# Shaping a minibinder against a sigma factor

The target is an RNA polymerase sigma24 factor from Micrococcales: MDEGQERAYREFAAGAIPHLHRVAYGASRDRHRADDLVQTTLEKMYVAWPRVGRTASSPLAYARKVLVRILIDEQRRAWFRREVSVDAVPEQPAYDGRLRSVEDTPELVAALARLSQRQRLAVLLRHVEGLSVAEVSESMGISESNVKAATREGLGVLREVWGASELAKGAAS

The starting binder is a 79-residue miniprotein: SEDEKEFIKKLKKILKKLLKIVEKKKDFYSEEEYEEKVKKVRKEFNKLMDEYKDKISDDLYWDSEQIFSIIANGFPDDD

Predicted complex (target, then binder):
């Protein structure tokens, strides 16, 4: 990789980090895991940069696909490990929810946890990152119809919870 | 914590304003009027977030950003 390519990569990475992090955190709901996911994504982008930096119309869109692929593959591997390792008890049952007591997790935030990962990714990519249905479909590797359904379902859950909360009382008047 | 309780109270007030704006969009606002009203509430939200970023957990901070964005951008686009 020559000096000009290296400089272009560094400029790309600096601009990409906040966008990638929002997706990684929103999907994982774990800041340390989100940092690791972004770092892994950027490492893959660095290796691919001699090709992608010259040929991709949107390196950020490519990086986003890489990030989403890592997230999906990690979920798939974790699921398979549980299925295969029936003898093993998960060592981190408290990790998923131990530090998130009902007292420390307001109802506003708890609604995000009710979404499936598919629903959460679709809502985040569509409405936090501002991607089109087509762009989300490409990033997640699912049909546009499934993107629309996951987004609608996710927003429906959030409207119900946030609409039934104290927020709706003020909005109704 | 006490700081987090006060943050959530202030956040709810801002989100109530945002929900009112979103609810009225169809009947009462042009796209430009809607964008301007959301922009003003976003400034209030950003000020609250800056004030509390070191006083609340990172998880609450990031979740609050996501909640604001979903309401501001997602709820109007649902129709």
């Amino acid at each position: 990789m020559d000096e000009g390519q290296e400089r272009a990569y560094r400029e790309f990475a600096a601009g990409a980090i906040p966008h990638l992090h929002r997706v990684a955190y929103g999907a994982s709901r774990d800041r340390h895991r989100a940092d690791d996911l972004v770092q892994t994504t950027l490492e893959k982008m660095y290796v691919a940069w001699p090709r992608v930096g010259r040929t991709a119309s949107s390196p950020l869109a490519y990086a986003r696909k890489v990030l989403v692929r890592i997230l999906i593959d990690e979920q798939r591997r974790a699921w398979f490990r549980r299925e295969v390792s029936v003898d093993a008890v998960p060592e981190q049952p408290a990790y998923d929810g131990r530090l998130r007591s009902v007292e420390d997790t307001p109802e506003l935030v708890a609604a995000l946890a009710r979404l499936s990962q598919r629903q959460r990714l679709a809502v985040l990519l569509r409405h936090v990152e501002g991607l089109s249905v087509a762009e989300v479909s490409e990033s997640m590797g699912i049909s546009e119809s499934n993107v629309k359904a996951a987004t609608r379902e996710g927003l429906g859950v959030l409207r119900e919870v946030w609409g039934a909360s104290e927020l709706a009382k003020g909005a109704a008047s | 914590s006490e700081d987090e309780k006060e943050f959530i109270k202030k956040l709810k007030k801002i989100l109530k304003k945002l929900l009112k704006i979103v609810e009225k969009k169809k009947d009462f606002y042009s796209e430009e009027e809607y964008e301007e009203k959301v922009k003003k509430v976003r400034k209030e939200f950003n000020k609250l977030m800056d004030e509390y970023k070191d006083k609340i957990s990172d998880d609450l901070y990031w979740d609050s950003e996501q909640i604001f964005s979903i309401i501001a951008n997602g709820f109007p686009d649902d129709d």

The site is mostly helical. Target residues L112, V123, L124, L155, L158 and W162 form a hydrophobic surface, flanked by Y25, R29 and R31 at one end and by H127 and R159 at the other. The binder lays its third helix along this surface, while its first helix meets the target around L108 and L167.

All structures and outcomes here come from computer predictions, and none is measured. Each design is built on the current lead, the best sequence up to that point.

## Helix 3 and its neighbor, helix 1

Would G to T at position 74 be worth keeping? No, predicted binding declines sharply. G74, late in helix 3, only grazes the target's H127 and L155. Threonine rests against L155, but the binder's F75 loses its hold on L155 and L158. A branched side chain probably crowds a spot where glycine leaves room for its neighbor.

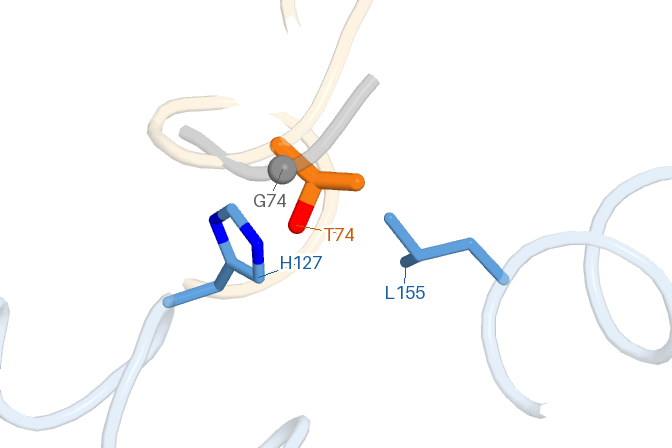
G to T at position 74 near target H127 and L155, with the old side chain in gray, the new one in orange and target residues in blue. In every panel, a dashed line is a polar contact in that particular model; the description keeps to bonds found in a majority of the models.

Is the binder a weaker or stronger partner with I to L at position 8, D to E at 59, D to Q at 63 and I to V at 67? Apparently neither, by the prediction, so the starting design remains the current lead. Q63 gives up the salt bridge to target R29, V67 keeps only W162, and E59 trades Y25 for R31. Meanwhile L8 reaches target V102 and T105, so gains may offset losses.

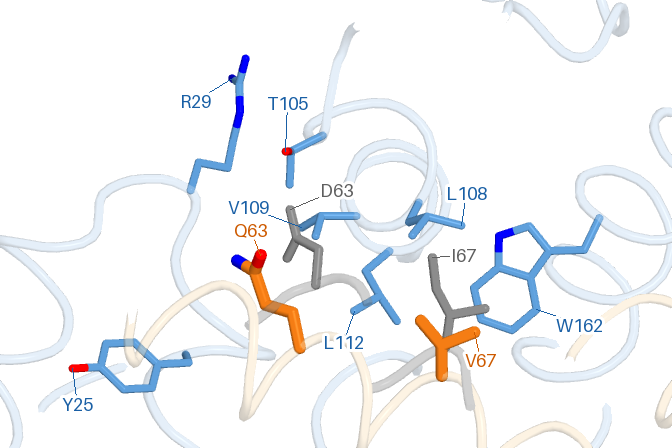
D to Q at position 63 and I to V at 67, with target Y25, R29, V109 and W162.

Any binding penalty from L to G at position 11? Yes, a large predicted one. L11 makes no lasting contact with the target, yet without it the binder cannot be placed reliably. Glycine removes hydrophobic bulk and loosens helices, so the damage may be to the binder's own fold.

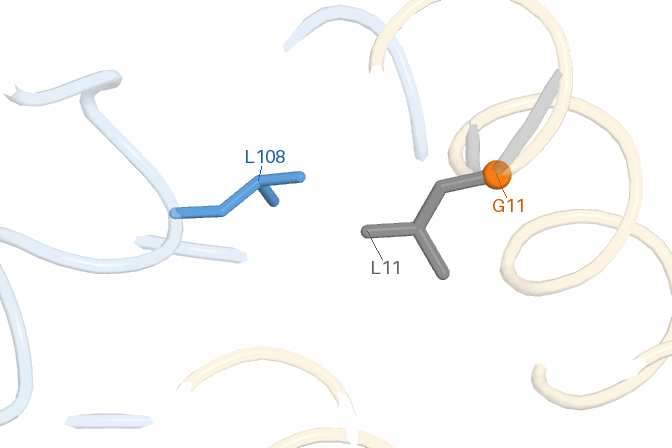
L to G at position 11, laid onto the earlier design's pose near target L108.

Does binding get tighter or looser with L to R at position 11, K to R at 16, D to N at 58 and D to N at 63? Much looser, the prediction says, with no convincing bound arrangement. The asparagines lack the charges that paired with target R31 and R29, and arginine puts a charge in place of the binder's hydrophobic L11. Either could contribute.

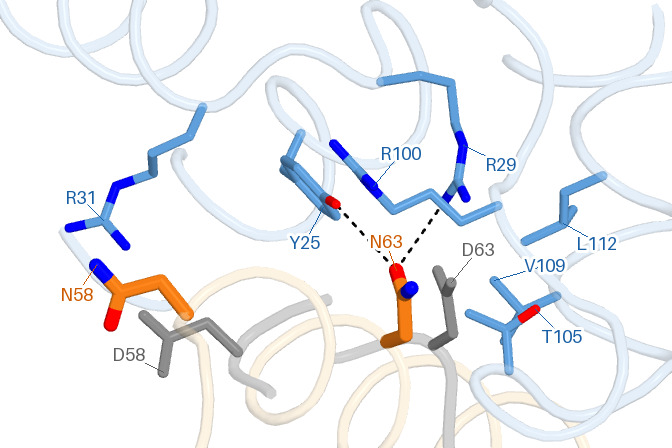
D to N at positions 58 and 63, with target Y25, R29 and R31.

Would E to L at position 23, D to L at 63, G to P at 74 and F to Y at 75 make binding worse or better? Far worse, as computed, and the binder's placement becomes uncertain. Proline could distort helix 3, leucine cannot form a salt bridge with target R29, and tyrosine adds a hydroxyl to a closely packed ring. Their effects cannot be separated.

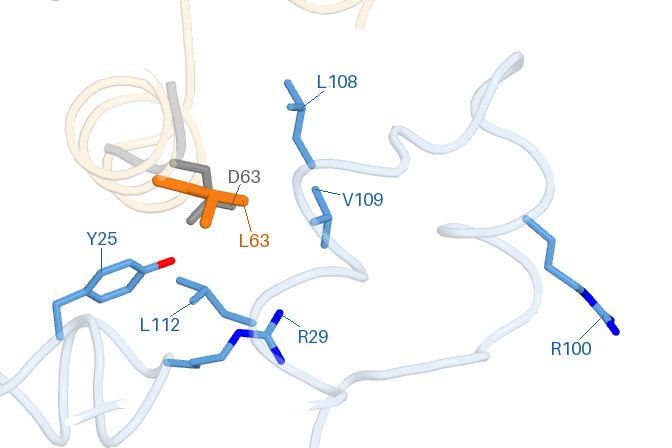
D to L at position 63, with target Y25, R29, V109 and L112.

What happens if we go with K to H at position 12, E to M at 23, I to W at 70 and D to E at 78? Predicted binding gets much weaker, and no dependable complex emerges. I70 normally nestles among target V123, L158 and W162. Tryptophan may be too bulky there, though the other mutations could share the blame.

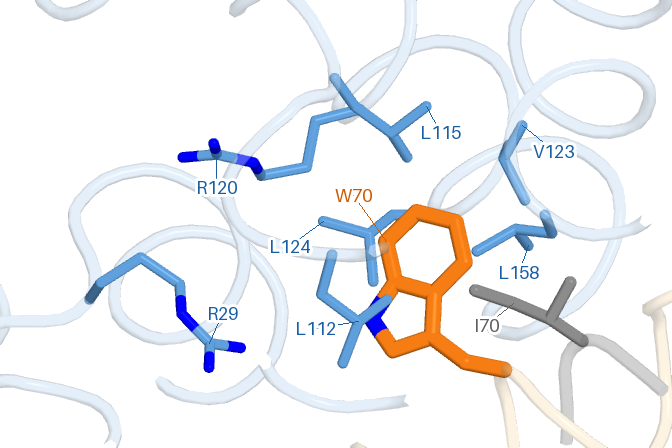
I to W at position 70, with target L112, V123, L124 and L158.

## The charged edges of the site

Would K to V at position 20, E to Y at 23, D to E at 59 and D to S at 77 be worth adopting? Yes, predicted binding improves, and all four carry forward into the current lead. D59 hydrogen-bonded to target Y25, whereas the longer E59 lies against Y25 and forms a salt bridge with R31. V20, Y23 and S77 only brush the target. The bridge is a plausible contributor, but E59 also appeared in an earlier combination that brought no gain.

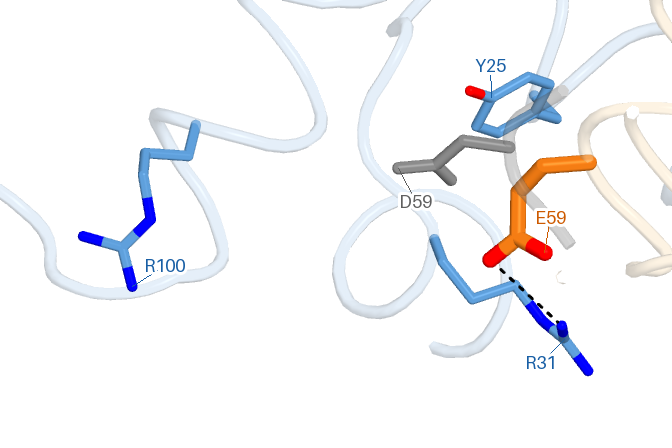
D to E at position 59, with target Y25, R31 and R100.

Does D to A at position 63 make a weaker or stronger partner? Weaker, it appears from the prediction. D63, on helix 3, pairs with target R29 and leans on L112, while alanine merely skims V109. The binder's E59 and W62 also lose touch with R31, suggesting that aspartate helps seat this end of the helix.

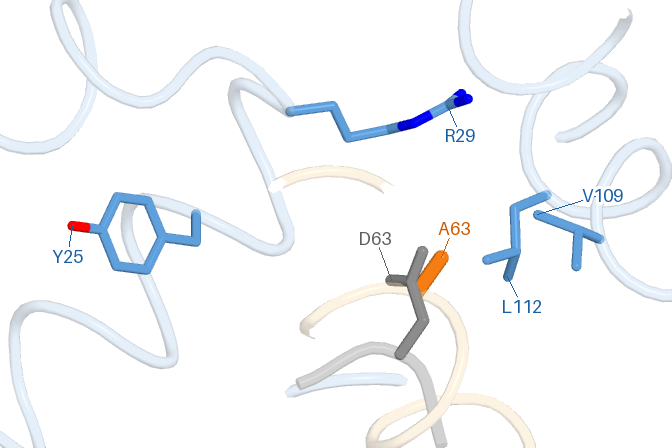
D to A at position 63, with target Y25, R29, V109 and L112.

Is there a cost to Y to K at position 23, D to E at 58, I to K at 67 and D to S at 79? Yes, modelled binding suffers. K67 finds a salt bridge to target E107 but gives up isoleucine's contacts with L108, V109 and L112, and the binder shifts. At the tail, D79 engages target R126, H127, T151 and R159 in the current lead, and serine holds none of them. Both losses may matter.

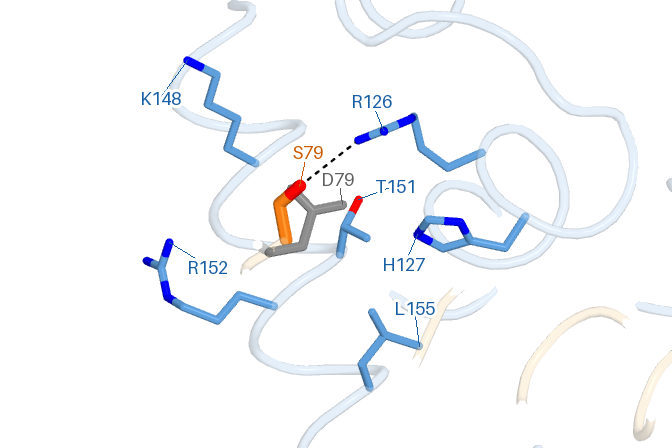
D to S at position 79, with target R126, H127 and T151.

## The packing faces of the helices

Compared with the current lead, is a design with I to L at position 8, L to K at 15, Q to H at 66 and I to L at 71 tighter or looser? Looser, as modelled. The new side chains keep most of the old partners, though H66 loses target L124. The binder's I67 also leaves L112, and D79 drops a backbone hydrogen bond to R159. These small changes point to no single culprit.

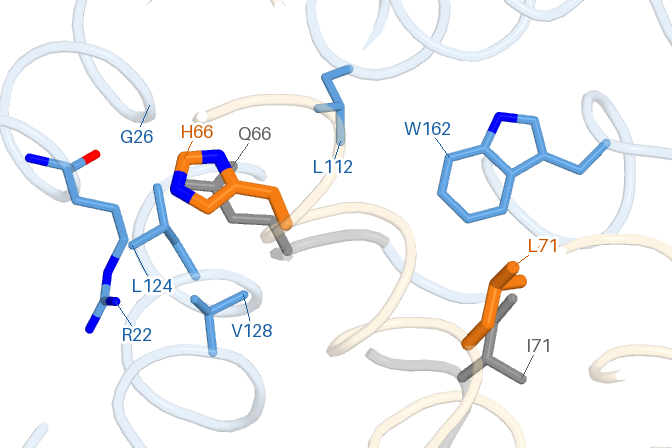
Q to H at position 66 and I to L at 71, with target R22, L124, V128 and W162.

Would W to F at position 62 make this binder worse or better? Far worse, by prediction. Early in helix 3, W62 spans target H21, Y25 and R31, and the smaller ring no longer reaches R31. Farther away, the binder's G74 loses a backbone hydrogen bond to R159 and D79 loses its salt bridge to R126, so the effect may travel along the helix.

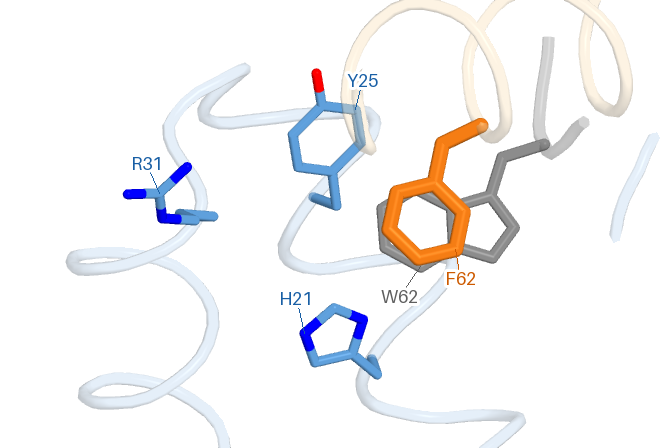
W to F at position 62, with target H21, Y25 and R31.

What happens to binding with K to F at position 16? It is predicted to weaken greatly, leaving no trustworthy pose. K16 on helix 1 lies against target L167. Lysine's flexible chain and water-friendly tip may suit this edge better than a rigid ring, but that contact hardly explains so large a drop.

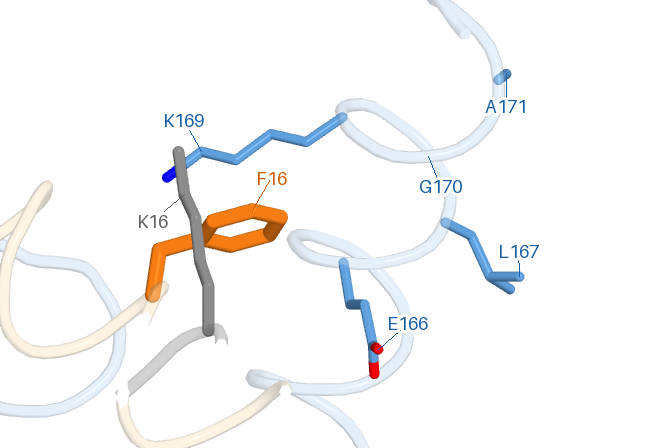
K to F at position 16, with target E166, L167 and A171.

Are I to Y at position 8, K to Q at 12, D to A at 58 and F to V at 75 worth keeping? No, computed binding falls steeply. F75 fits among target L155, L158, R159 and W162, while valine scarcely reaches R159 and W162. A58 also forfeits the salt bridge to R31. Y8 gains contact with target D104, T105 and P106, evidently without making up the difference.

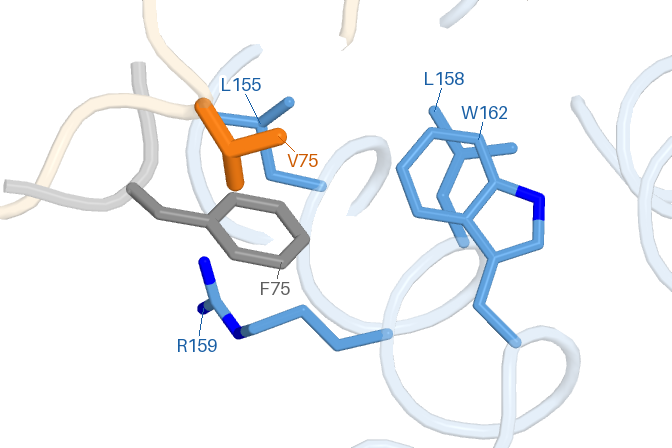
F to V at position 75, with target L155, L158, R159 and W162.

Is the design with W to I at position 62 a weaker or stronger partner? Stronger, the prediction suggests, and it becomes the current lead. Isoleucine keeps target Y25 and exchanges H21 and R31 for R22. The binder's N73 regains its packing against H127, although D58 loses its salt bridge. Since phenylalanine also lost R31 and fared badly, neither that contact nor size alone explains the results. A compact, branched shape may simply fit better between R22 and Y25.

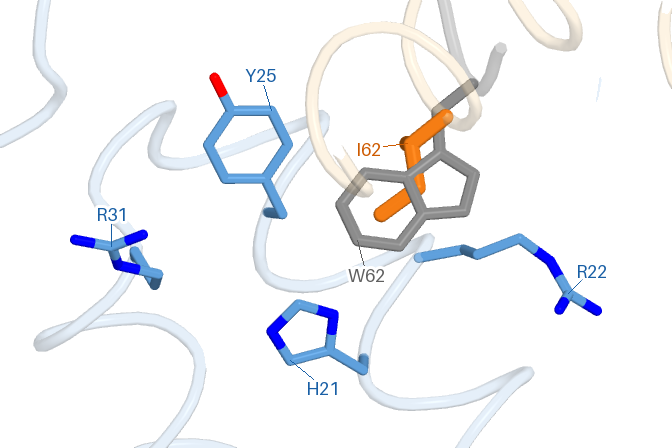
W to I at position 62, with target H21, R22, Y25 and R31.

## The outer positions and the ends of helix 3

Any penalty from K to R at position 5? None is predicted, and no bonus either, so the current lead stands. Neither side chain holds on to the target from this early part of helix 1, and the swap preserves the charge.

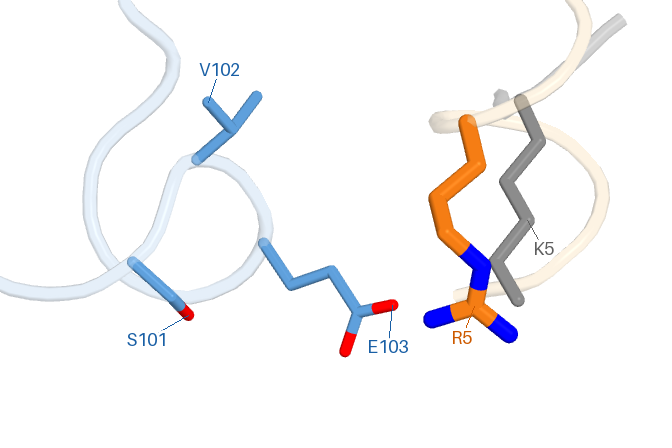
K to R at position 5, with target S101, V102 and E103.

Is binding tighter or looser with S to Y at position 1, E to Y at 4, L to F at 60 and F to A at 75? Far looser, as computed. Positions 1, 4 and 60 have no stable target contact before or after. Alanine abandons F75's hydrophobic packing, and the binder's D79 slips from H127 and T151. Losing the ring is the likeliest cause, though the other mutations could disturb the fold.

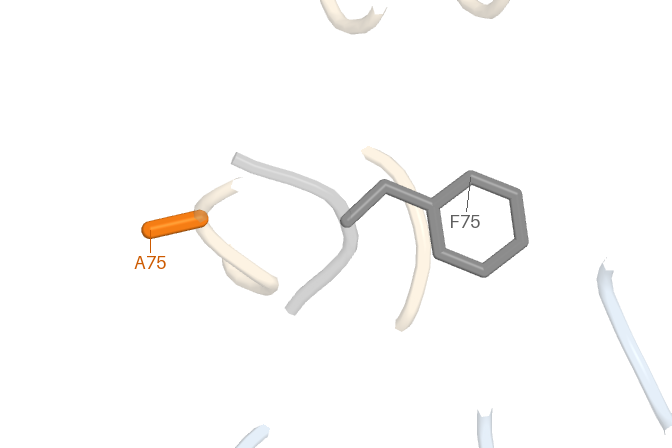
F to A at position 75, with the old binder laid onto the new pose.

Would S to D at position 57 make binding worse or better? Neither is expected, and the mutation is not kept. Serine, in the loop before helix 3, has no regular partner on the target, while aspartate forms a salt bridge with R100. Such peripheral charge pairs often gain little over contact with water, which may be the case here.

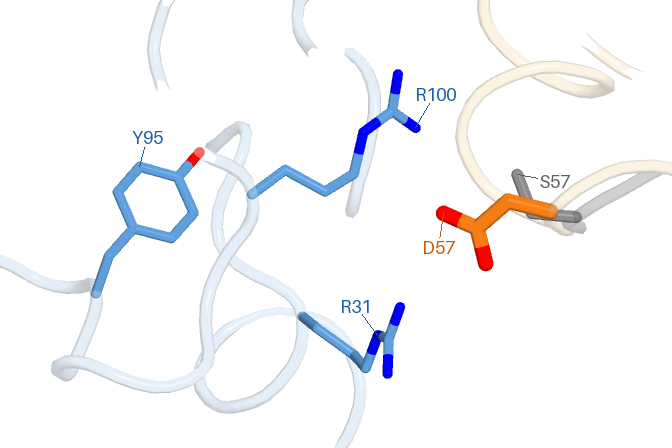
S to D at position 57, with target R31, Y95 and R100.

What if we go with E to L at position 59, E to R at 65, F to L at 75 and D to E at 79? Predicted binding gets weaker. L59 still touches target Y25 and R31 but cannot form the salt bridge. L75 keeps R159 and W162 while losing L155 and L158, and E79 keeps R126 while losing H127 and T151. R65 finds no lasting partner. Several partial losses probably add up.

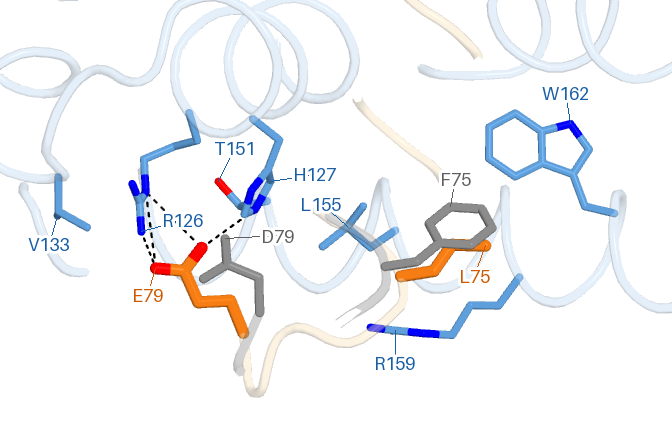
D to E at position 79 and F to L at 75, with target R126, H127, L155, R159 and W162.

## The whole interface

The best design carries K to V at position 20, E to Y at 23, D to E at 59, W to I at 62 and D to S at 77, and is predicted to bind far better than the start, with a confidently modelled interface.

Its sequence is: SEDEKEFIKKLKKILKKLLVIVYKKKDFYSEEEYEEKVKKVRKEFNKLMDEYKDKISDELYIDSEQIFSIIANGFPSDD

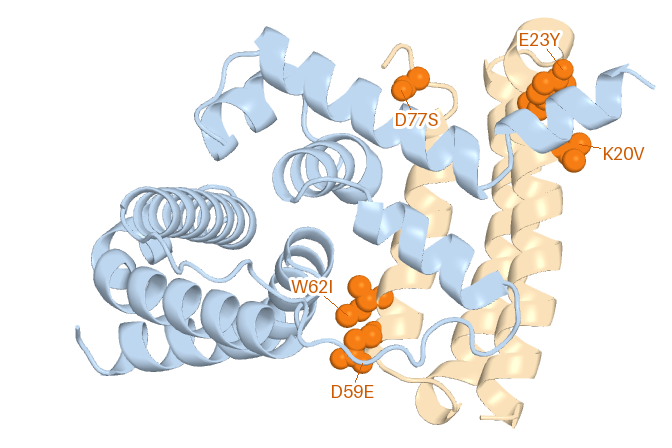
The final complex, with the target in pale blue, the binder in pale orange and the side chains that differ from the start as orange spheres.

The predictions favor a helix with a hydrophobic center and acidic residues toward both ends. On the binder, I67, I70 and I71 gather around target W162, while F75 reaches across to L155 and L158. Every design replacing F75 fares worse, although each carries other mutations too. Binder Q66 and N73 add hydrogen bonds to the target's backbone.

At the edges, the binder's E59, D63 and D79 pair with target R31, R29 and R126, respectively. Only D63 is tested alone, where it beats alanine, though glutamine is tolerated in one combination. The clearest single gain comes from isoleucine at 62, against target R22 and Y25.

The predictions argue against phenylalanine at binder positions 16 or 62, threonine in place of G74, and glycine in place of L11, even though L11 has no steady target contact. More tentatively, they disfavor extra bulk at 70 and a charge at 67, where medium-sized hydrophobic side chains suit the target's surface.